# Side-chain requirements of a minibinder against an HMA domain

The HMA domain-containing protein from Actinomycetes presents a chemically mixed site. Carboxylates and backbone groups, which are costly to strip of water, lie beside a patch of cysteine, histidine and alanine. A binder must accommodate both with one surface.

Target sequence: MRQQLFKVEGMSCGHCEAAVREEVSKIPGITTISVSAKEGSLQVDDDGTVEAKDIIAAVDEAGYDATLVN

Starting minibinder, 88 residues: SREEEELRERVRELASAYRQRFRPVLEEIQRAFGSEREAFLARRRIHREMRARLYALLRAGREGEIAGRMAELMKRAEREVAAARAAR

Co-folded model of the target and the binder:
């Protein structure tokens, strides 16, 4: 299991959090999703098979911009 | 396919850039609508239309029309703000 942390721009409320969670959850291999509109953050736990670019694409599908935190 | 992956990435980059240009009107939607849910749905509709137009134009090789189609969408978003304020 590994954790990936993202900064997410454009989220303003719990509806935004739900939209991000919905899209990211569609990716096979995701185990845990923690999203906060207040902090502009997304933390994803996965089984080691999920690339950051796919998470970023899912967040973009929801309407927001994610960048991986080093 | 490789071609579809490249198209998706191109749309993502353009959508990100246009979301930044739309940010003031999107913030006005957040303030003008009577509920948080209505504001969210309006912004999601704009985002989905933005991506749909980008996909359609790029697939058709009509990249030169993107700016005009985004300007039309911006004016529509501004009209939605005005309508929401009038309804209050």

All structures and effects described here are predicted, and none rests on a binding measurement.

In the starting design, binder helix 1 faces the target around D60 and D65, while helix 2 runs from target H15 to E61. Each candidate carries one binder mutation and is compared with the current lead, initially the starting design.

## R12K

Binder R12, in helix 1, rests against target I56 and D60. With lysine in its place, predicted affinity falls. The candidate cannot be placed reliably on the target, but since the charge is retained, arginine's reach or flat guanidinium group may matter.

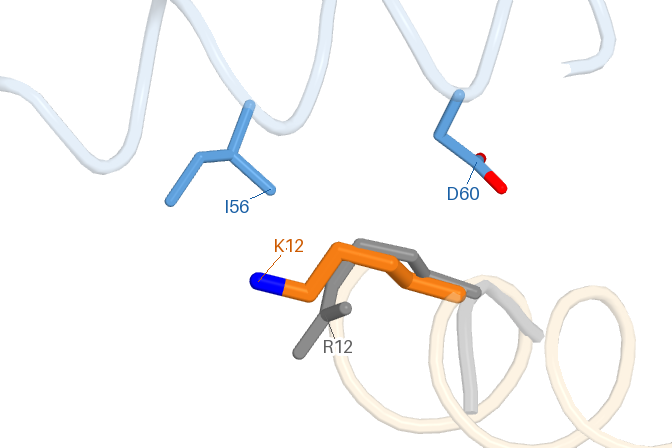
R12K beside target I56 and D60, with the old side chain in gray, the new one in orange and target residues in blue. Throughout, dashed lines are the polar contacts of just the one model drawn; the description keeps to bonds found in a majority of the models.

## R19A

Binder R19, in helix 1, forms salt bridges with target D60 and D65 and hydrogen bonds to the backbone of G63 and Y64. Truncation to alanine is predicted to be strongly deleterious. No dependable binding mode emerges, probably because a methyl group replaces none of these polar interactions.

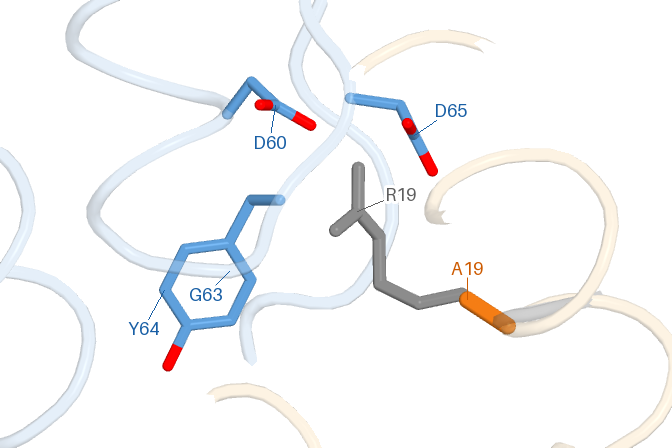
R19A laid onto the current lead's pose, with target D60, G63, Y64 and D65.

## R23S

Binder R23, one turn further along, only grazes target E9. The modelled interface deteriorates when it becomes serine. The new residue makes no persistent contact, which suggests that even a loose attraction to the carboxylate is useful.

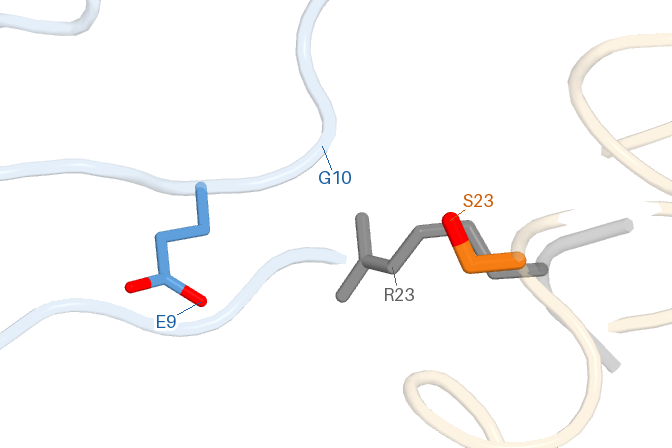
R23S near target E9 and G10.

## A15V

Binder A15, in helix 1, makes marginal contact with target D60. Valine here is predicted to be harmful. The resulting pose is uncertain; a branched side chain may crowd the aspartate, and valine also favors helices less than alanine does.

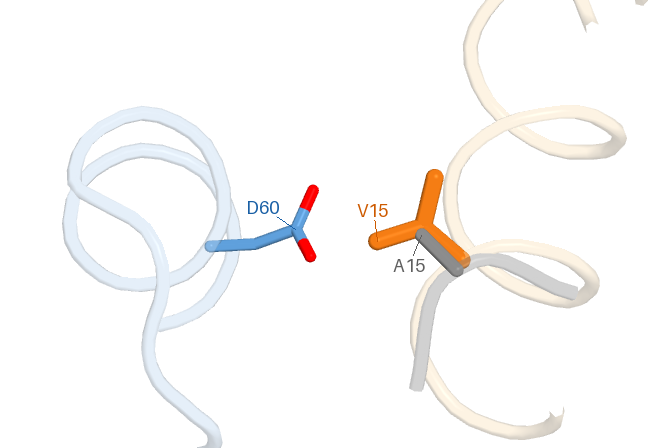
A15V next to target D60.

## R51K

Binder R51, in helix 2, forms salt bridges with target D60 and E61 and also lies against the latter. On mutation to lysine, predicted affinity rises sharply, and this candidate becomes the current lead. K51 keeps both salt bridges without the packing contact. Its smaller charged group may fit the two carboxylates more easily, although the contacts do not explain so large a gain.

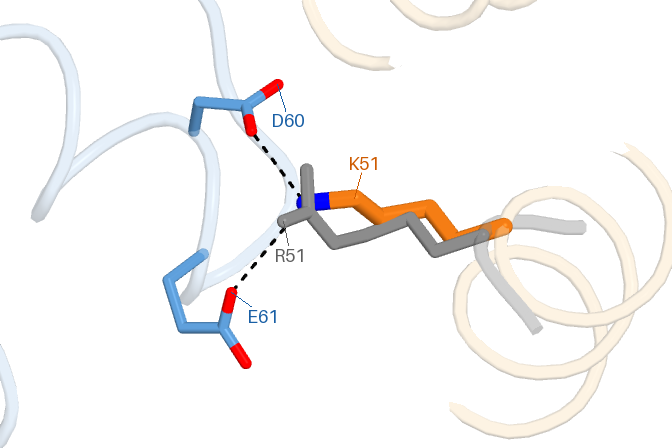
R51K with target D60 and E61.

## H47W

In the current lead, H47 of helix 2 hydrogen bonds to the backbone of target E61 and sits against G63. Tryptophan makes the modelled interface deteriorate severely. No reliable pose is found, plausibly because the indole is too bulky to lie so near the target backbone.

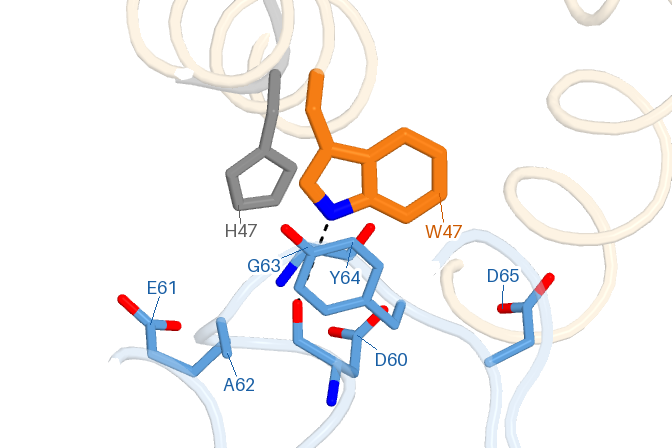
H47W alongside target D60 through D65.

## E36K

Binder E36, in helix 2, lightly touches target C13 and H15. Reversing its charge with lysine is predicted to be very harmful. The binder's placement becomes uncertain. Such slight contacts do not account for this, but added positive charge near binder R37 could be unfavorable.

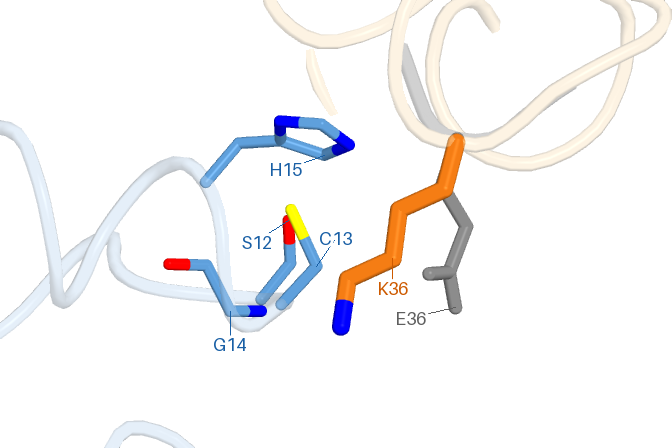
E36K laid onto the current lead's pose, with target S12, C13, G14 and H15.

## R19N

Binder R19 still pairs with target D60 and D65, contacts G63 and Y64, and bonds to the Y64 backbone. With asparagine, predicted affinity falls steeply. The complex is poorly defined, suggesting that a short, neutral amide cannot link the two carboxylates.

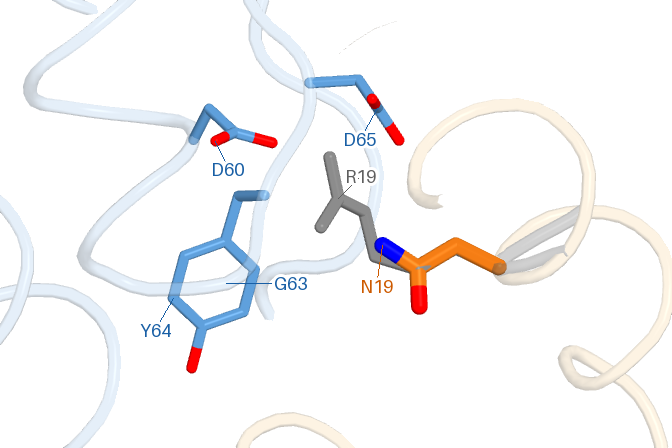
R19N superimposed on the current lead's pose, near target D60, G63, Y64 and D65.

## F40V

Binder F40, in helix 2, covers H15, C16 and A19 on a target helix. Valine is predicted to be deleterious. It retains contact with target H15 and C16 but misses A19, so reduced coverage is a likely cause.

Elsewhere, binder R43 trades its hydrogen bond to target S12 for one to the G63 backbone, and replaces binder R19 against target Y64. Binder R44 gains a salt bridge with target E23, but these shifts evidently do not compensate.

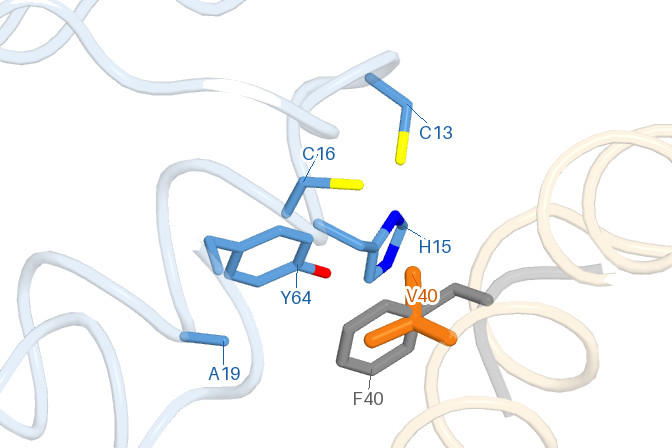
F40V among target C13, H15, C16, A19 and Y64.

## H47K

Lysine replaces binder H47, which contacts target G63 and the E61 backbone. The modelled interface deteriorates greatly. No trustworthy arrangement results; despite the nearby acids, a long, charged side chain may be ill suited to this close approach to the backbone.

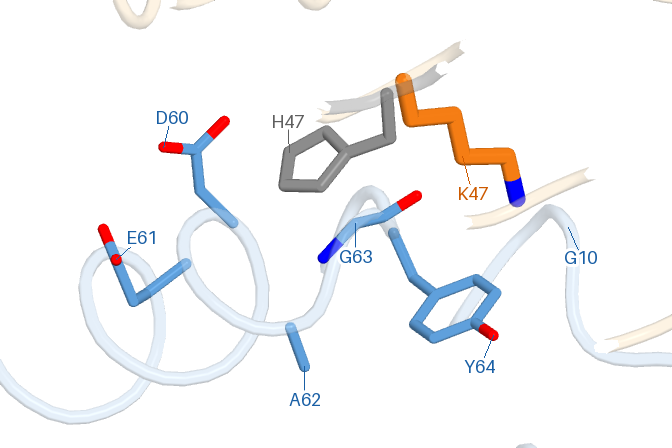
H47K laid onto the current lead's pose, with target G10 and D60 through Y64.

## A15I

Binder A15, at the edge of contact with target D60, becomes isoleucine. Predicted affinity falls sharply. The pose is unresolved, but a heavier penalty than valine incurred is consistent with limited room.

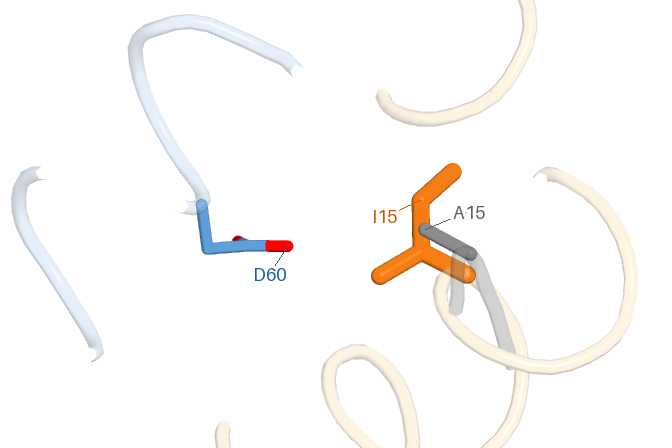
A15I beside target D60.

## R37L

Binder R37, in helix 2, lies against target H15. Leucine is predicted to be beneficial, making R37L/R51K the current lead. L37 touches the same histidine. This contact probably calls for nonpolar surface, which leucine supplies without arginine's charge and with less flexibility to lose.

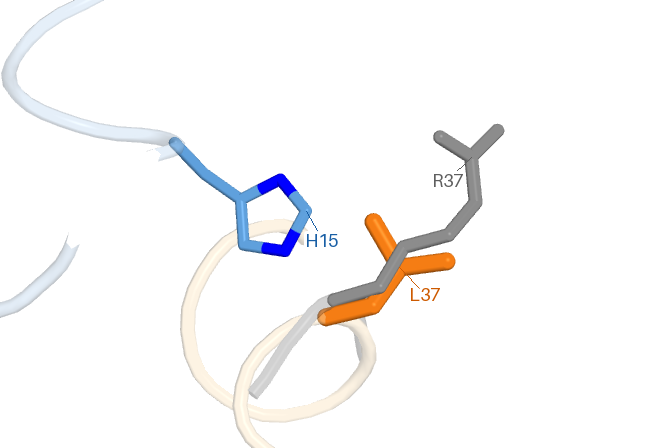
R37L against target H15.

## R19Q

Glutamine replaces binder R19, the partner of target D60, G63, Y64 and D65. The mutation is predicted to be highly deleterious. As with alanine and asparagine, no convincing pose remains, implying that a longer amide still cannot stand in for arginine's charge and reach.

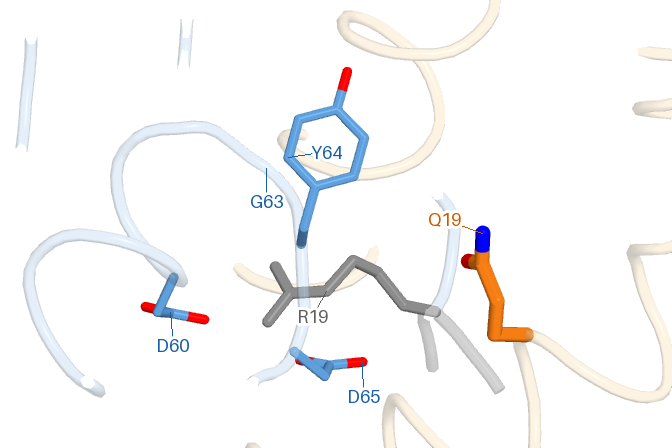
R19Q overlaid on the current lead's pose, with target D60, G63, Y64 and D65.

## R76L

Binder R76, in helix 3, has no lasting contact with the target. Leucine is predicted to be neutral and is not carried forward. L76 likewise stays out of the interface, which presumably explains the similar result.

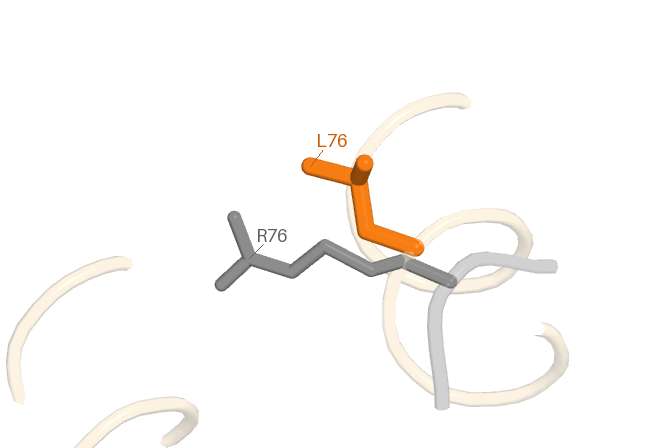
R76L, with no target residue close enough to be drawn.

## A15Y

Binder A15, which just brushes target D60, becomes tyrosine. The modelled interface deteriorates markedly. The candidate has no well-defined placement, and valine, isoleucine and tyrosine together suggest that this position needs a small residue.

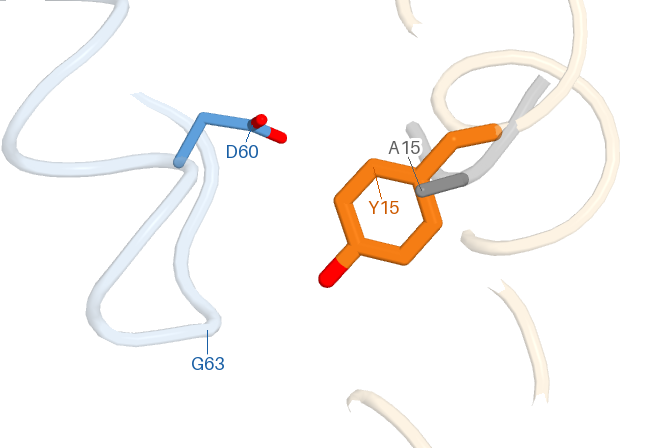
A15Y near target D60 and G63.

## H47Y

Binder H47 now rests on target A62 and G63 while bonding to the E61 backbone. Tyrosine is predicted to be harmful. Y47 keeps the G63 contact and hydrogen bonds to both the side chain and backbone of target D60, but loses E61 and A62. The cost of fitting a larger ring may outweigh the new bonds.

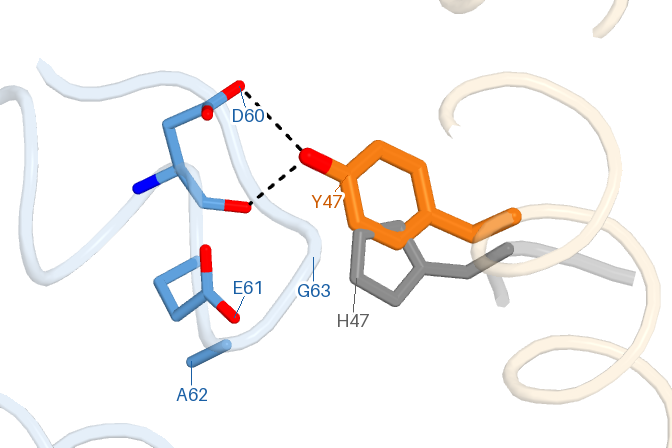
H47Y with target D60, E61, A62 and G63.

## H47N

Asparagine replaces binder H47, which contacts target E61, A62 and G63. Predicted affinity rises, and the mutation joins the current lead. N47 itself only skims target D60 and G63. Binder R43, however, leaves target S12, bonds to the G63 backbone and takes over from binder R19 in packing against target Y64.

A smaller residue may let helix 2 settle more comfortably, consistent with the losses for tryptophan, lysine and tyrosine. The R43 shift could contribute, but it also occurs with F40V and so does not guarantee a gain.

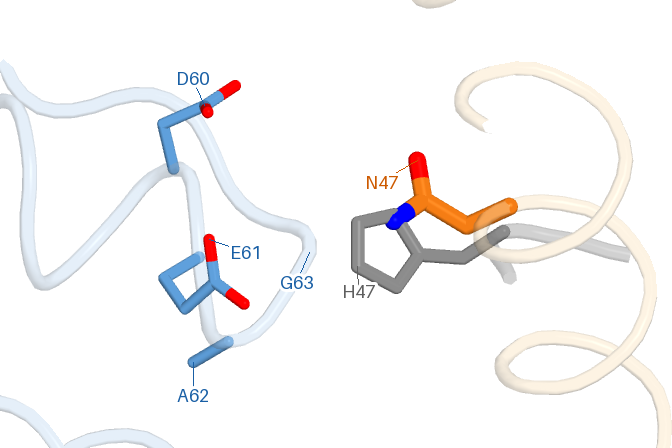
H47N beside target D60, E61, A62 and G63.

## The resulting design

The best design overall is R37L/H47N/R51K. Its interface is modelled with confidence, and its predicted affinity is far above that of the starting design.

Final sequence: SREEEELRERVRELASAYRQRFRPVLEEIQRAFGSELEAFLARRRINREMKARLYALLRAGREGEIAGRMAELMKRAEREVAAARAAR

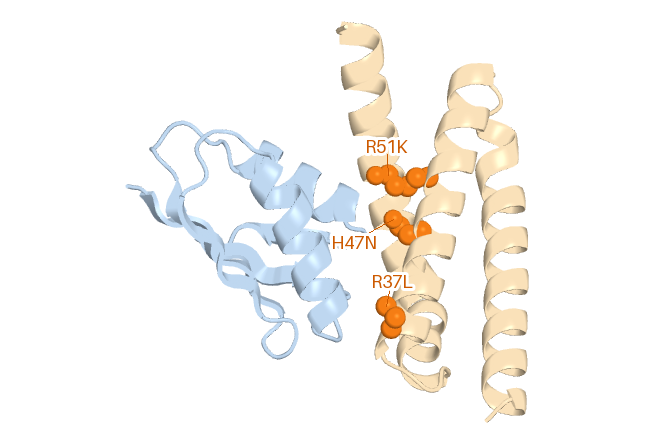
The final complex, with the target in pale blue, the binder in pale orange and the R37L/H47N/R51K side chains as orange spheres.

## What this target wants from a binder

The predictions favor well-placed positive charges over the target's acidic patch. Binder R19 is central, joining target D60, D65 and the Y64 backbone. Lysine is preferred to arginine at binder position 51, opposite target D60 and E61, whereas position 12 prefers arginine. Arginine is also favored over serine at position 23, where it forms a salt bridge with target E9 in the final model. Binder S16, Q30 and R43 add contacts that no mutation tests directly.

Against the target helix bearing H15, C16 and A19, the predictions favor nonpolar cover from binder F40 and L37. Near target D60 and G63, they favor compact binder residues: alanine at 15 and asparagine at 47.

The binder changes to avoid, on these predictions, are neutral replacements for R19, added bulk at 15, large or long side chains at 47, shrinking F40 to valine, and charge reversal at E36.